Changing an antibody Fv against a PTS sugar transporter subunit IIA

The target is PTS sugar transporter subunit IIA from Bacillota, or possibly one domain of it: MTEKYGIVVTSHGVFCEELIRSAQMVFGELPDVTPVPLKGDMSPEDFEANLRAACAAYNNNVIVLCDIFSGTPFRVAAILTQELPEMLLITGVNMPMLINAAELRNMVDKEELAKQLVDESKESIVDVIKALSEE

The starting Fv, with its heavy (H:) and light (L:) chains each numbered sequentially, is: VH: QVQLQESGPGLVAPSQSLSITCTVSGFSLTTSFVNWVRQPPGKGLEWLGMIRSFGTPYYNSALKSRLSISKDNSKSQVFLKMNSLHTDDTARYYCARQPSPSDVYWGQGTTLTVSS VL: DIVLTQSPASLSASVGETVTITCRASGNIGSSLAWYQQKQGKSPQLLVYSTSKLVDGVPSRFSGSGSGTQYSLKINSLQPEDFGSYYCQHFYVRSTTFGGGTKLEIK

In silico complex, binder last:
């Protein structure tokens, strides 16, 4: 329990909330996974406060998965990594990445999760027609 | 309490197939990996494969052509099948689950002897 | 495919001695290296995870270290209950690999 690190999913809009909901339809409850959406009327300052609060709930022992390598969620999170040494950040979240993070969290520490997650997430994206034609 | 128990045929002739069942309790197969590991008499541990929580199996590349791992989440069972048995496949076969970096649970193992 | 090469394959030592067992990986494996102890007739037991972290209840005379491709398990002041076999293990998302093992015997 105290060795368990949190997963924070942040995004433009409510994508992070729906991603978590979709992942739970397939794999059941995902404990210690917190969404932090950038909503349309939210100032960057309000978004930062929400992101900080989500991380603080895990004593900043978190891996943050954001939607894209750009925009306010990424920029605010990237700045926070300079202040919060226990905070890790990965971009390009999708359902395989979230599921792998939640599953692998039980097998490896946070720093190793980040490395393996990047590798595994890249491999989850497949040009299916090409793969099937190569047998 | 987390428990894993292997059950298998004990003795099988060469060229036949092995089927071992790992029955689990105290956790859900929908949220955990299960690994298969064997140990020949007097020798080391050899990983055979695993099945991920959503049912994707992965195999030791040296044995992949002969292995099949599957599960039934509703029955809390994981299945190991190995075809074309050789006497070298004589070993104790374990299933194991690791719910955290510091926690691992092994079954007691079941012995398979491959002999005429 | 990562291969773990353990050395020595066997080792004789007396109670009270300090021993070191090594595990070499065929490529970088980061911090995902564990050590298991197995006593004859028993299932393996996890001692060390994430290279250097001790499982609760494991005596502090055990220590793990390493990075990159070179890892070791050190046992200070051997006790009678420490004799048995030791395995290093690496987990990656699609596979697990064990070292060949080290049998630690009483001299």
């Amino acid at each position: 329990m105290t060795e368990k690190y949190g997963i924070v999913v942040t995004s433009h809009g409510v994508f992070c909330e729906e991603l978590i909901r979709s992942a739970q339809m397939v794999f059941g409850e995902l404990p210690d996974v917190t969404p932090v959406p950038l909503k349309g009327d939210m100032s960057p300052e309000d978004f930062e406060a929400n992101l900080r609060a989500a991380c603080a709930a895990y004593n900043n022992n978190v891996i943050v998965l954001c939607d894209i390598f750009s925009g306010t969620p990424f920029r605010v999170a990237a700045i926070l990594t300079q202040e919060l040494p226990e905070m890790l950040l990965i971009t390009g979240v999708n359902m395989p990445m979230l599921i792998n993070a939640a599953e692998l969290r039980n097998m490896v520490d946070k720093e190793e999760l980040a490395k393996q997650l990047v590798d595994e997430s890249k491999e989850s994206i497949v040009d299916v027609i090409k793969a099937l034609s190569e047998e | 309490q987390v428990q894993l128990q292997e059950s298998g045929p004990g003795l099988v002739a060469p060229s036949q197939s092995l089927s071992i069942t790992c029955t689990v309790s105290g956790f859900s197969l929908t949220t955990s990996f299960v690994n298969w590991v064997r140990q020949p008499p007097g020798k080391g541990l050899e990983w055979l494969g695993m099945i991920r929580s959503f049912g994707t199996p992965y195999y030791n590349s040296a044995l992949k052509s002969r292995l099949s791992i599957s599960k039934d989440n509703s029955k809390s069972q994981v299945f190991l099948k190995m075809n074309s048995l050789h006497t070298d496949d004589t070993a104790r076969y374990y299933c194991a689950r690791q719910p955290s970096p510091s926690d691992v649970y092994w079954g007691q193992g079941t012995t398979l002897t491959v002999s005429s | 495919d990562i291969v773990l090469t353990q050395s020595p394959a066997s080792l004789s030592a007396s109670v009270g001695e300090t021993v070191t067992i090594t595990c070499r990986a065929s490529g970088n494996i980061g911090s995902s290296l564990a050590w298991y102890q197995q006593k004859q007739g028993k299932s393996p037991q996890l001692l060390v995870y994430s290279t250097s972290k001790l499982v609760d209840g494991v005596p502090s005379r055990f220590s793990g270290s390493g990075s990159g491709t070179q890892y070791s398990l050190k046992i200070n002041s051997l006790q009678p209950e420490d004799f048995g076999s030791y395995y290093c293990q690496h987990f990656y998302v699609r596979s697990t690999t064990f070292g060949g093992g080290t049998k630690l015997e009483i001299k």

Every structure and binding outcome here is a computed prediction, and none has been measured.

Variant 1. Valine in place of L:Tyr92, in CDR-L3, is predicted to leave binding about the same. The tyrosine rests against Gln116 and Asp119 of the target (target residues carry no prefix) and hydrogen-bonds to Asp119. The short, nonpolar valine only grazes Glu112 and Gln116, and a backbone hydrogen bond between H:Ser100 and Asn106 also disappears. The tyrosine's contacts therefore seem dispensable at this stage. The starting Fv remains the working design.

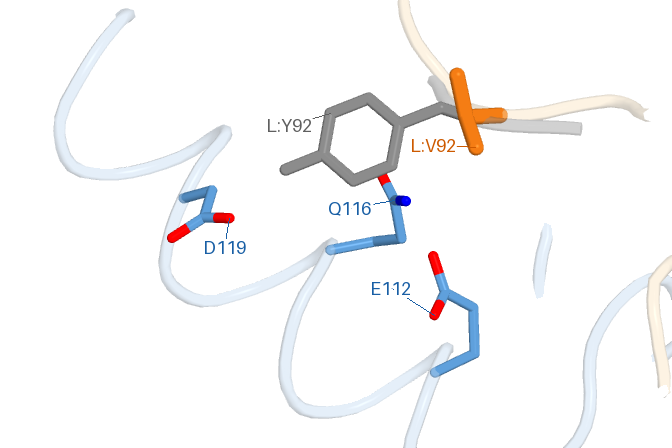
Valine in place of L:Tyr92 near Glu112, Gln116 and Asp119, with the old side chain gray, the new one orange and target residues blue. Throughout, dashed lines are the polar contacts of just the one model drawn; the text goes by what most predictions agree on, which may be fewer bonds.

Variant 2. Aspartate in place of L:Ser32, in CDR-L1, together with tryptophan in place of L:Tyr92, is expected to reduce affinity. The variant cannot be placed reliably on the target, so its contacts are unknown. The serine lies against Glu112, where an aspartate could meet charge repulsion, and tryptophan is bulkier than the tyrosine beside Gln116 and Asp119. Either change could be responsible, and neither is kept.

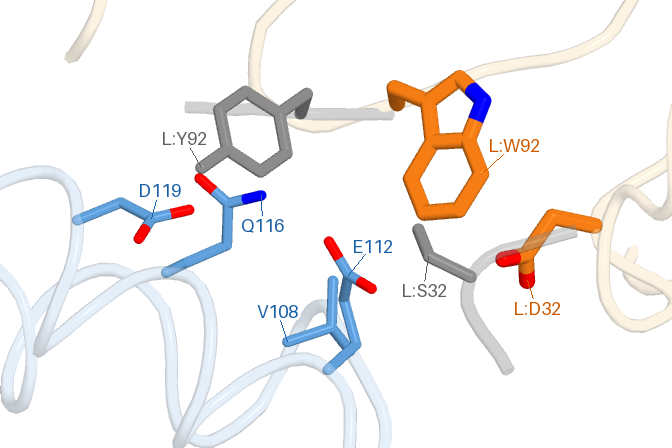
Tryptophan in place of L:Tyr92 and aspartate in place of L:Ser32, with Val108, Glu112, Gln116 and Asp119.

Variant 3. With proline in place of H:Arg52, in CDR-H2, and isoleucine in place of L:Phe91, in CDR-L3, the Fv is predicted to bind more weakly. Again, no dependable model of the complex emerges. The arginine forms a salt bridge with Glu103 and a hydrogen bond to Asn100, which proline cannot reproduce. The phenylalanine covers a hydrophobic patch made of Leu104, Met107 and Val108. The effects of the changes cannot be separated, and both are dropped.

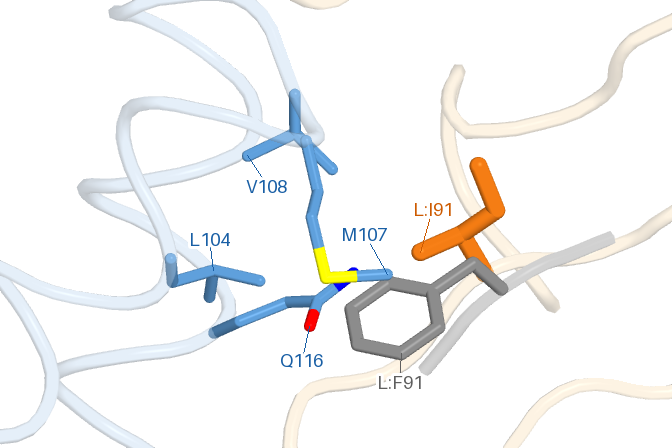
Isoleucine in place of L:Phe91, with Leu104, Met107, Val108 and Gln116.

Variant 4. Isoleucine in place of H:Arg52, on its own, is predicted to weaken binding. The variant's position on the target is uncertain, but this time the loss traces to a single residue. Isoleucine has neither the charge to pair with Glu103 nor a side-chain donor for Asn100, which suggests that the site needs arginine's long, positively charged side chain. The arginine stays.

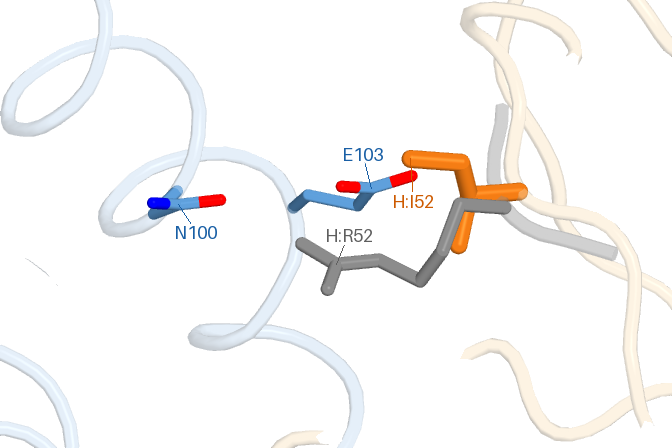
Isoleucine in place of H:Arg52, overlaid on the earlier design's pose beside Asn100 and Glu103.

Variant 5. Glutamate in place of H:Ser102, in CDR-H3, combined with isoleucine in place of L:Thr96, in CDR-L3, is expected to enhance affinity. The serine has no lasting contact with the target, whereas the longer glutamate reaches its N-terminus, lying against Met1 and hydrogen-bonding to Met1 and Thr2. L:96 makes no stable contact before or after. Elsewhere, H:Arg52 settles against Leu104, while H:Ser100 loses its bond to Asn106 and H:Pro101 leaves Val108. The glutamate offers the more visible explanation, but neither change is tested alone. Both enter the working design.

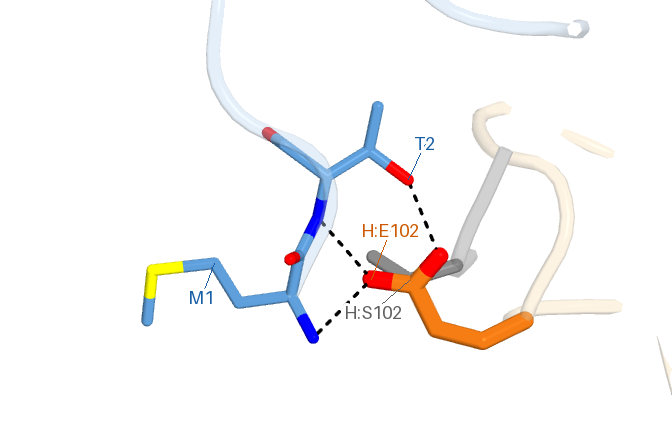
Glutamate in place of H:Ser102, with Met1 and Thr2.

Variant 6. Leucine in place of L:Phe91 is expected to make little difference to affinity. The phenylalanine sits on Leu104 and Met107, and its backbone hydrogen-bonds to Gln116. The smaller leucine only brushes Met107 and Gln116, and H:Gln98, H:Glu102 and L:Ser32 also lose contacts. A new salt bridge between H:Arg52 and Glu120 may offset these losses. The working design keeps its phenylalanine.

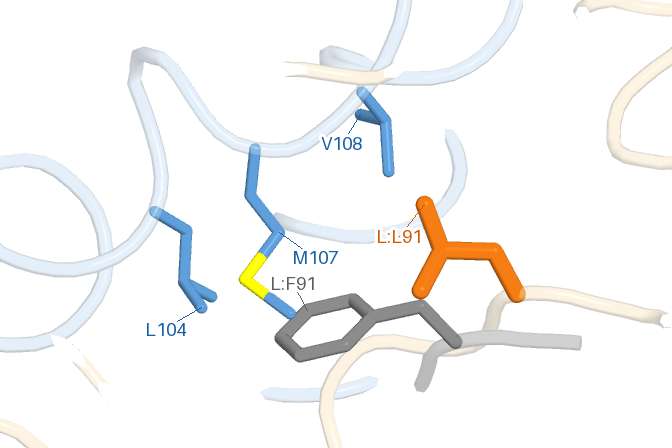
Leucine in place of L:Phe91, with Leu104, Met107 and Val108.

Variant 7. The Fv with isoleucine in place of H:Pro101, in CDR-H3, is predicted to bind more tightly. The proline touches Thr2 and Met107. Isoleucine lies against Met107 and Val108 and forms a backbone-to-backbone hydrogen bond with Asn106. Unlike proline, it has a backbone NH to donate and leaves the loop freer to adjust, and its branched hydrocarbon suits these nonpolar neighbors. The gain plausibly draws on both backbone and side chain. This variant becomes the working design.

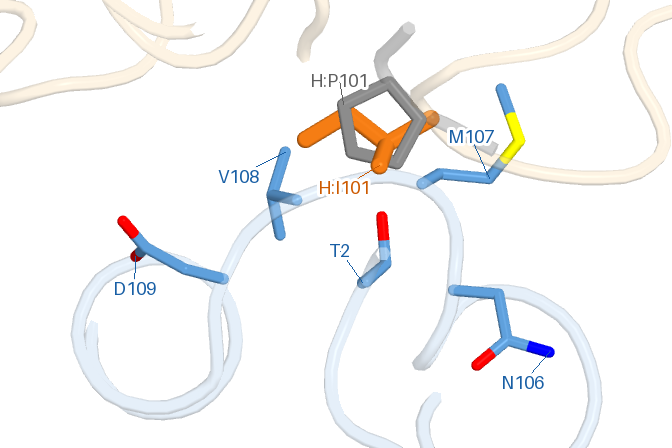
Isoleucine in place of H:Pro101, with Thr2, Asn106, Met107, Val108 and Asp109.

Variant 8. Valine in place of H:Glu102, along with leucine in place of the framework residue L:Tyr49, is expected to reduce affinity sharply. The variant yields no trustworthy bound structure. Neither original residue holds a persistent target contact in the working design, as the glutamate no longer grips the N-terminus, so direct contacts do not explain the drop. One or both may support the shape of the binding loops. Neither change is carried forward.

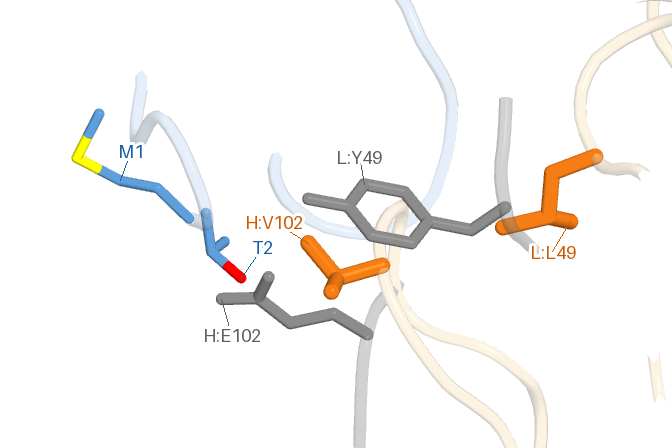
Valine in place of H:Glu102 and leucine in place of L:Tyr49, with Met1 and Thr2.

Variant 9. Lysine in place of H:Pro99, in CDR-H3, is predicted to strengthen binding greatly. Proline and lysine alike only skim Asn106 and Met107, so the differences lie elsewhere. H:Arg52 gains a salt bridge with Glu120, the backbone of H:Phe54 bonds to Glu103, and H:Ser100 moves against Asn106, while H:Ser53, L:Ser32 and L:Val93 each give up some contact. Removing the proline may let the loop, and with it the whole Fv, seat better. A positive charge may also suit this acidic face, although the lysine shows no salt bridge with it. The change joins the working design.

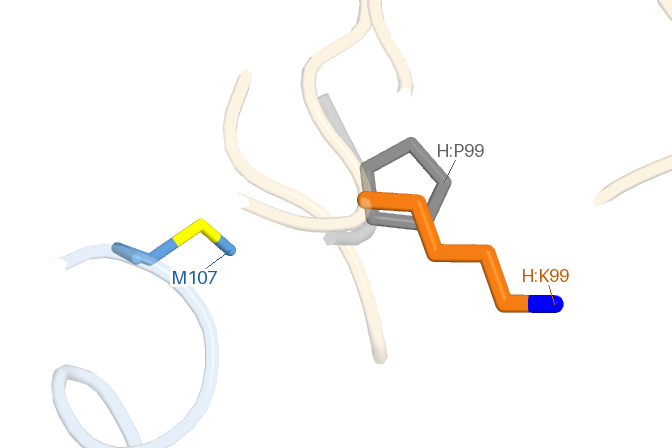
Lysine in place of H:Pro99, with Met107.

Variant 10. Binding is predicted to weaken with phenylalanine in place of H:Ile101. The ring keeps the isoleucine's contacts with Met107, Val108 and Asp109, preserves the backbone bond to Asn106 and even reaches Lys4. Yet H:Arg52 and H:Tyr58 lose their hold on Glu120, and H:Ser53 its backbone bond to Glu103, while L:Phe91 and L:Val93 gain contacts. The larger side chain may shift the Fv, trading useful polar interactions for less valuable ones. Isoleucine is retained.

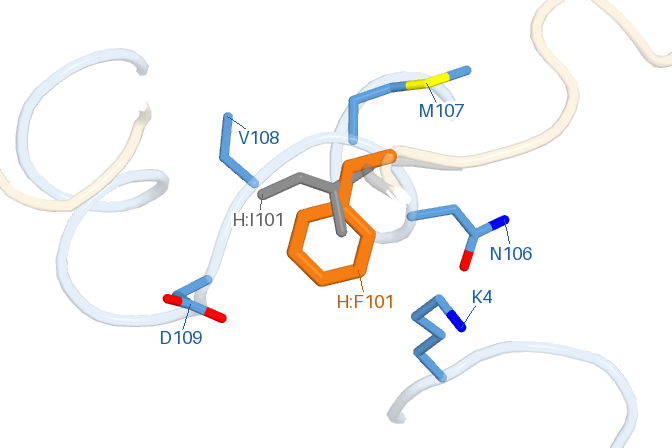
Phenylalanine in place of H:Ile101, with Lys4, Asn106, Met107, Val108 and Asp109.

Variant 11. Tyrosine in place of L:Arg94, in CDR-L3, is expected to reduce affinity. The arginine lies along Glu120 and Glu123 and forms a salt bridge with Glu120, whereas the neutral tyrosine merely leans on Glu120. H:Arg52 and H:Tyr58 also lose their bonds to that glutamate. New hydrogen bonds, including one from L:Tyr92 to Glu120, apparently cannot replace charge pairing on this acidic helix. The working design is unchanged.

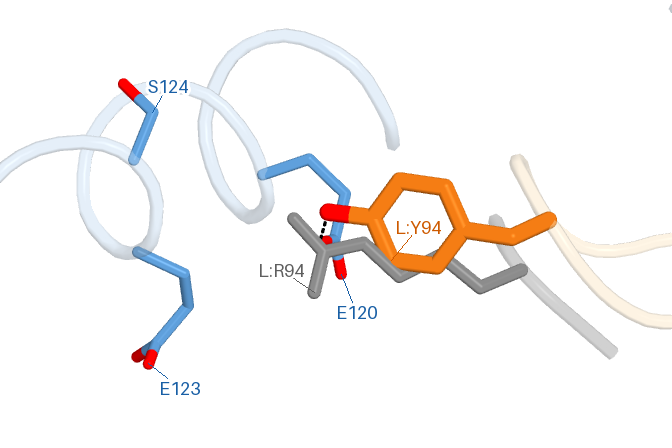
Tyrosine in place of L:Arg94, with Glu120, Glu123 and Ser124.

Variant 12. A variant with arginine in place of L:Ser32 is predicted to bind more weakly. The serine makes only glancing contact with Glu112 and Gln116. Arginine forms a salt bridge with Glu112, but L:Phe91 comes away from Leu104. An exposed ion pair may be worth less than the buried hydrophobic contact it seems to disturb. Since the variant carrying aspartate here also fares worse, the position may simply suit a small residue. The serine stays.

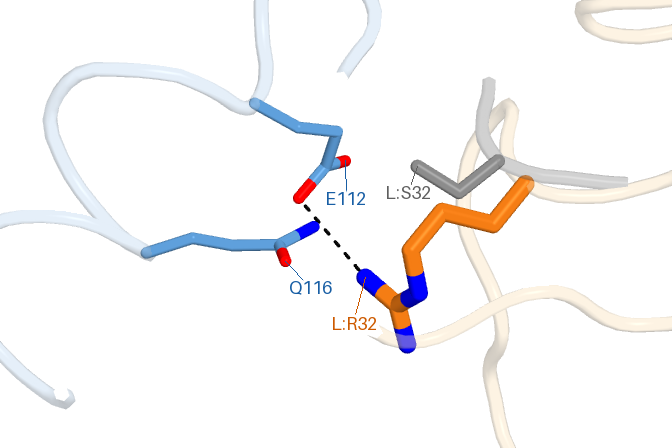
Arginine in place of L:Ser32, with Glu112 and Gln116.

Variant 13. Tyrosine in place of H:Arg52 is predicted to weaken binding severely. In the working design, the arginine lies against Glu103 and Leu104 and bridges Glu103 and Glu120 through its charge. Tyrosine keeps only the packing against Glu103. H:Phe33 also leaves Leu104, and the hydrogen bonds from H:Tyr58 to Glu120 and from L:Tyr92 to Lys115 vanish, despite gains at L:Phe91 and L:Val93. As with isoleucine, the missing positive charge is the likely cause. The change is discarded.

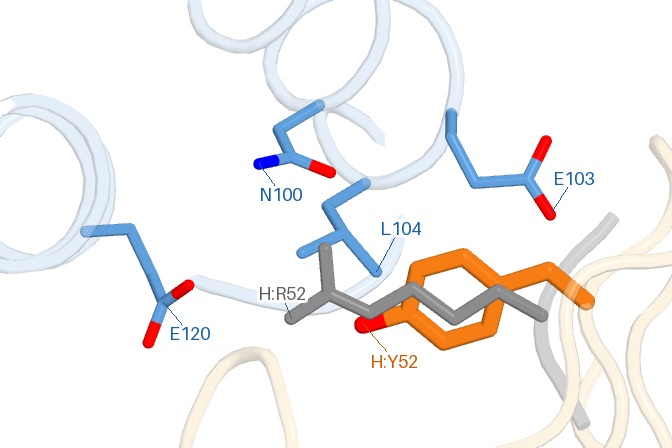
Tyrosine in place of H:Arg52, with Asn100, Glu103, Leu104 and Glu120.

Variant 14. Valine in place of H:Arg52, paired with arginine in place of L:Ser31, in CDR-L1, is expected to reduce affinity substantially. Valine touches Glu103 but makes no salt bridge, and H:Tyr58 again lets go of Glu120. The new arginine keeps the serine's backbone bond to Glu112 but loses its hydrogen bond to Asp109. The result fits the other replacements of H:Arg52, although the light-chain change may contribute. Neither is adopted.

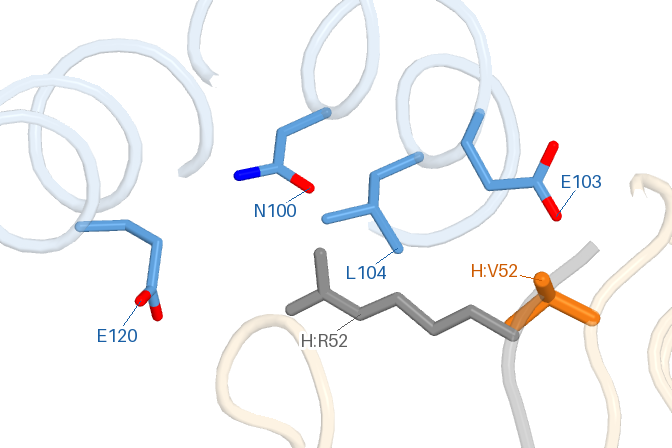
Valine in place of H:Arg52, with Asn100, Glu103, Leu104 and Glu120.

The best design overall is variant 9, which carries H:Lys99, H:Ile101, H:Glu102 and L:Ile96. It is predicted to bind far more tightly than the starting Fv, and its interface is modelled with confidence.

Its sequence is: VH: QVQLQESGPGLVAPSQSLSITCTVSGFSLTTSFVNWVRQPPGKGLEWLGMIRSFGTPYYNSALKSRLSISKDNSKSQVFLKMNSLHTDDTARYYCARQKSIEDVYWGQGTTLTVSS VL: DIVLTQSPASLSASVGETVTITCRASGNIGSSLAWYQQKQGKSPQLLVYSTSKLVDGVPSRFSGSGSGTQYSLKINSLQPEDFGSYYCQHFYVRSITFGGGTKLEIK

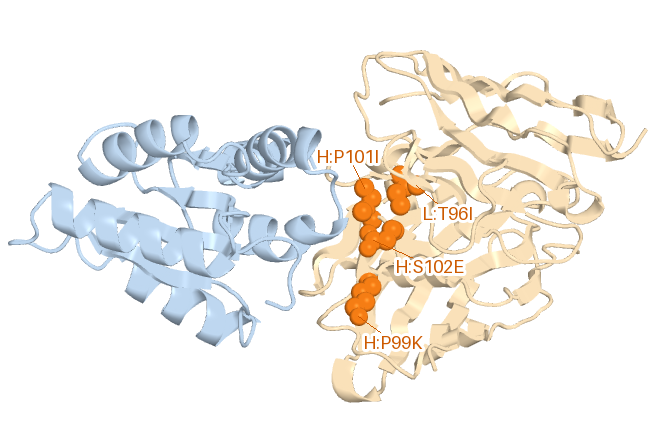
The whole final complex, with the target pale blue, the Fv pale orange and the side chains that differ from the start as orange spheres.

For this target, the predictions favor positive charge at specific points on an acidic, largely helical face. The best-supported need is arginine at H:52, between Glu103 and Glu120, followed by arginine at L:94, beside Glu120 and Glu123. H:Tyr58 adds a hydrogen bond to Glu120.

The nonpolar patch of Leu104, Met107 and Val108 is covered by H:Phe33, L:Phe91 and H:Ile101, while H:Phe54 rests on Phe27, Leu30 and Ile99. In CDR-H3, the models prefer lysine to proline at H:99, and isoleucine to either proline or phenylalanine at H:101. At the rim, H:Glu102 pairs with Lys4, and L:Ser31, L:Ser50 and L:Lys53 engage Asp109, although their individual worth is untested. L:91 tolerates leucine and L:92 valine, without predicted gain.

The predictions argue against neutral replacements for the key arginines, extra bulk at H:101, a large charged side chain at L:32, and replacing H:Glu102 and L:Tyr49 together. They favor an added contact only when the rest of the interface stays well seated.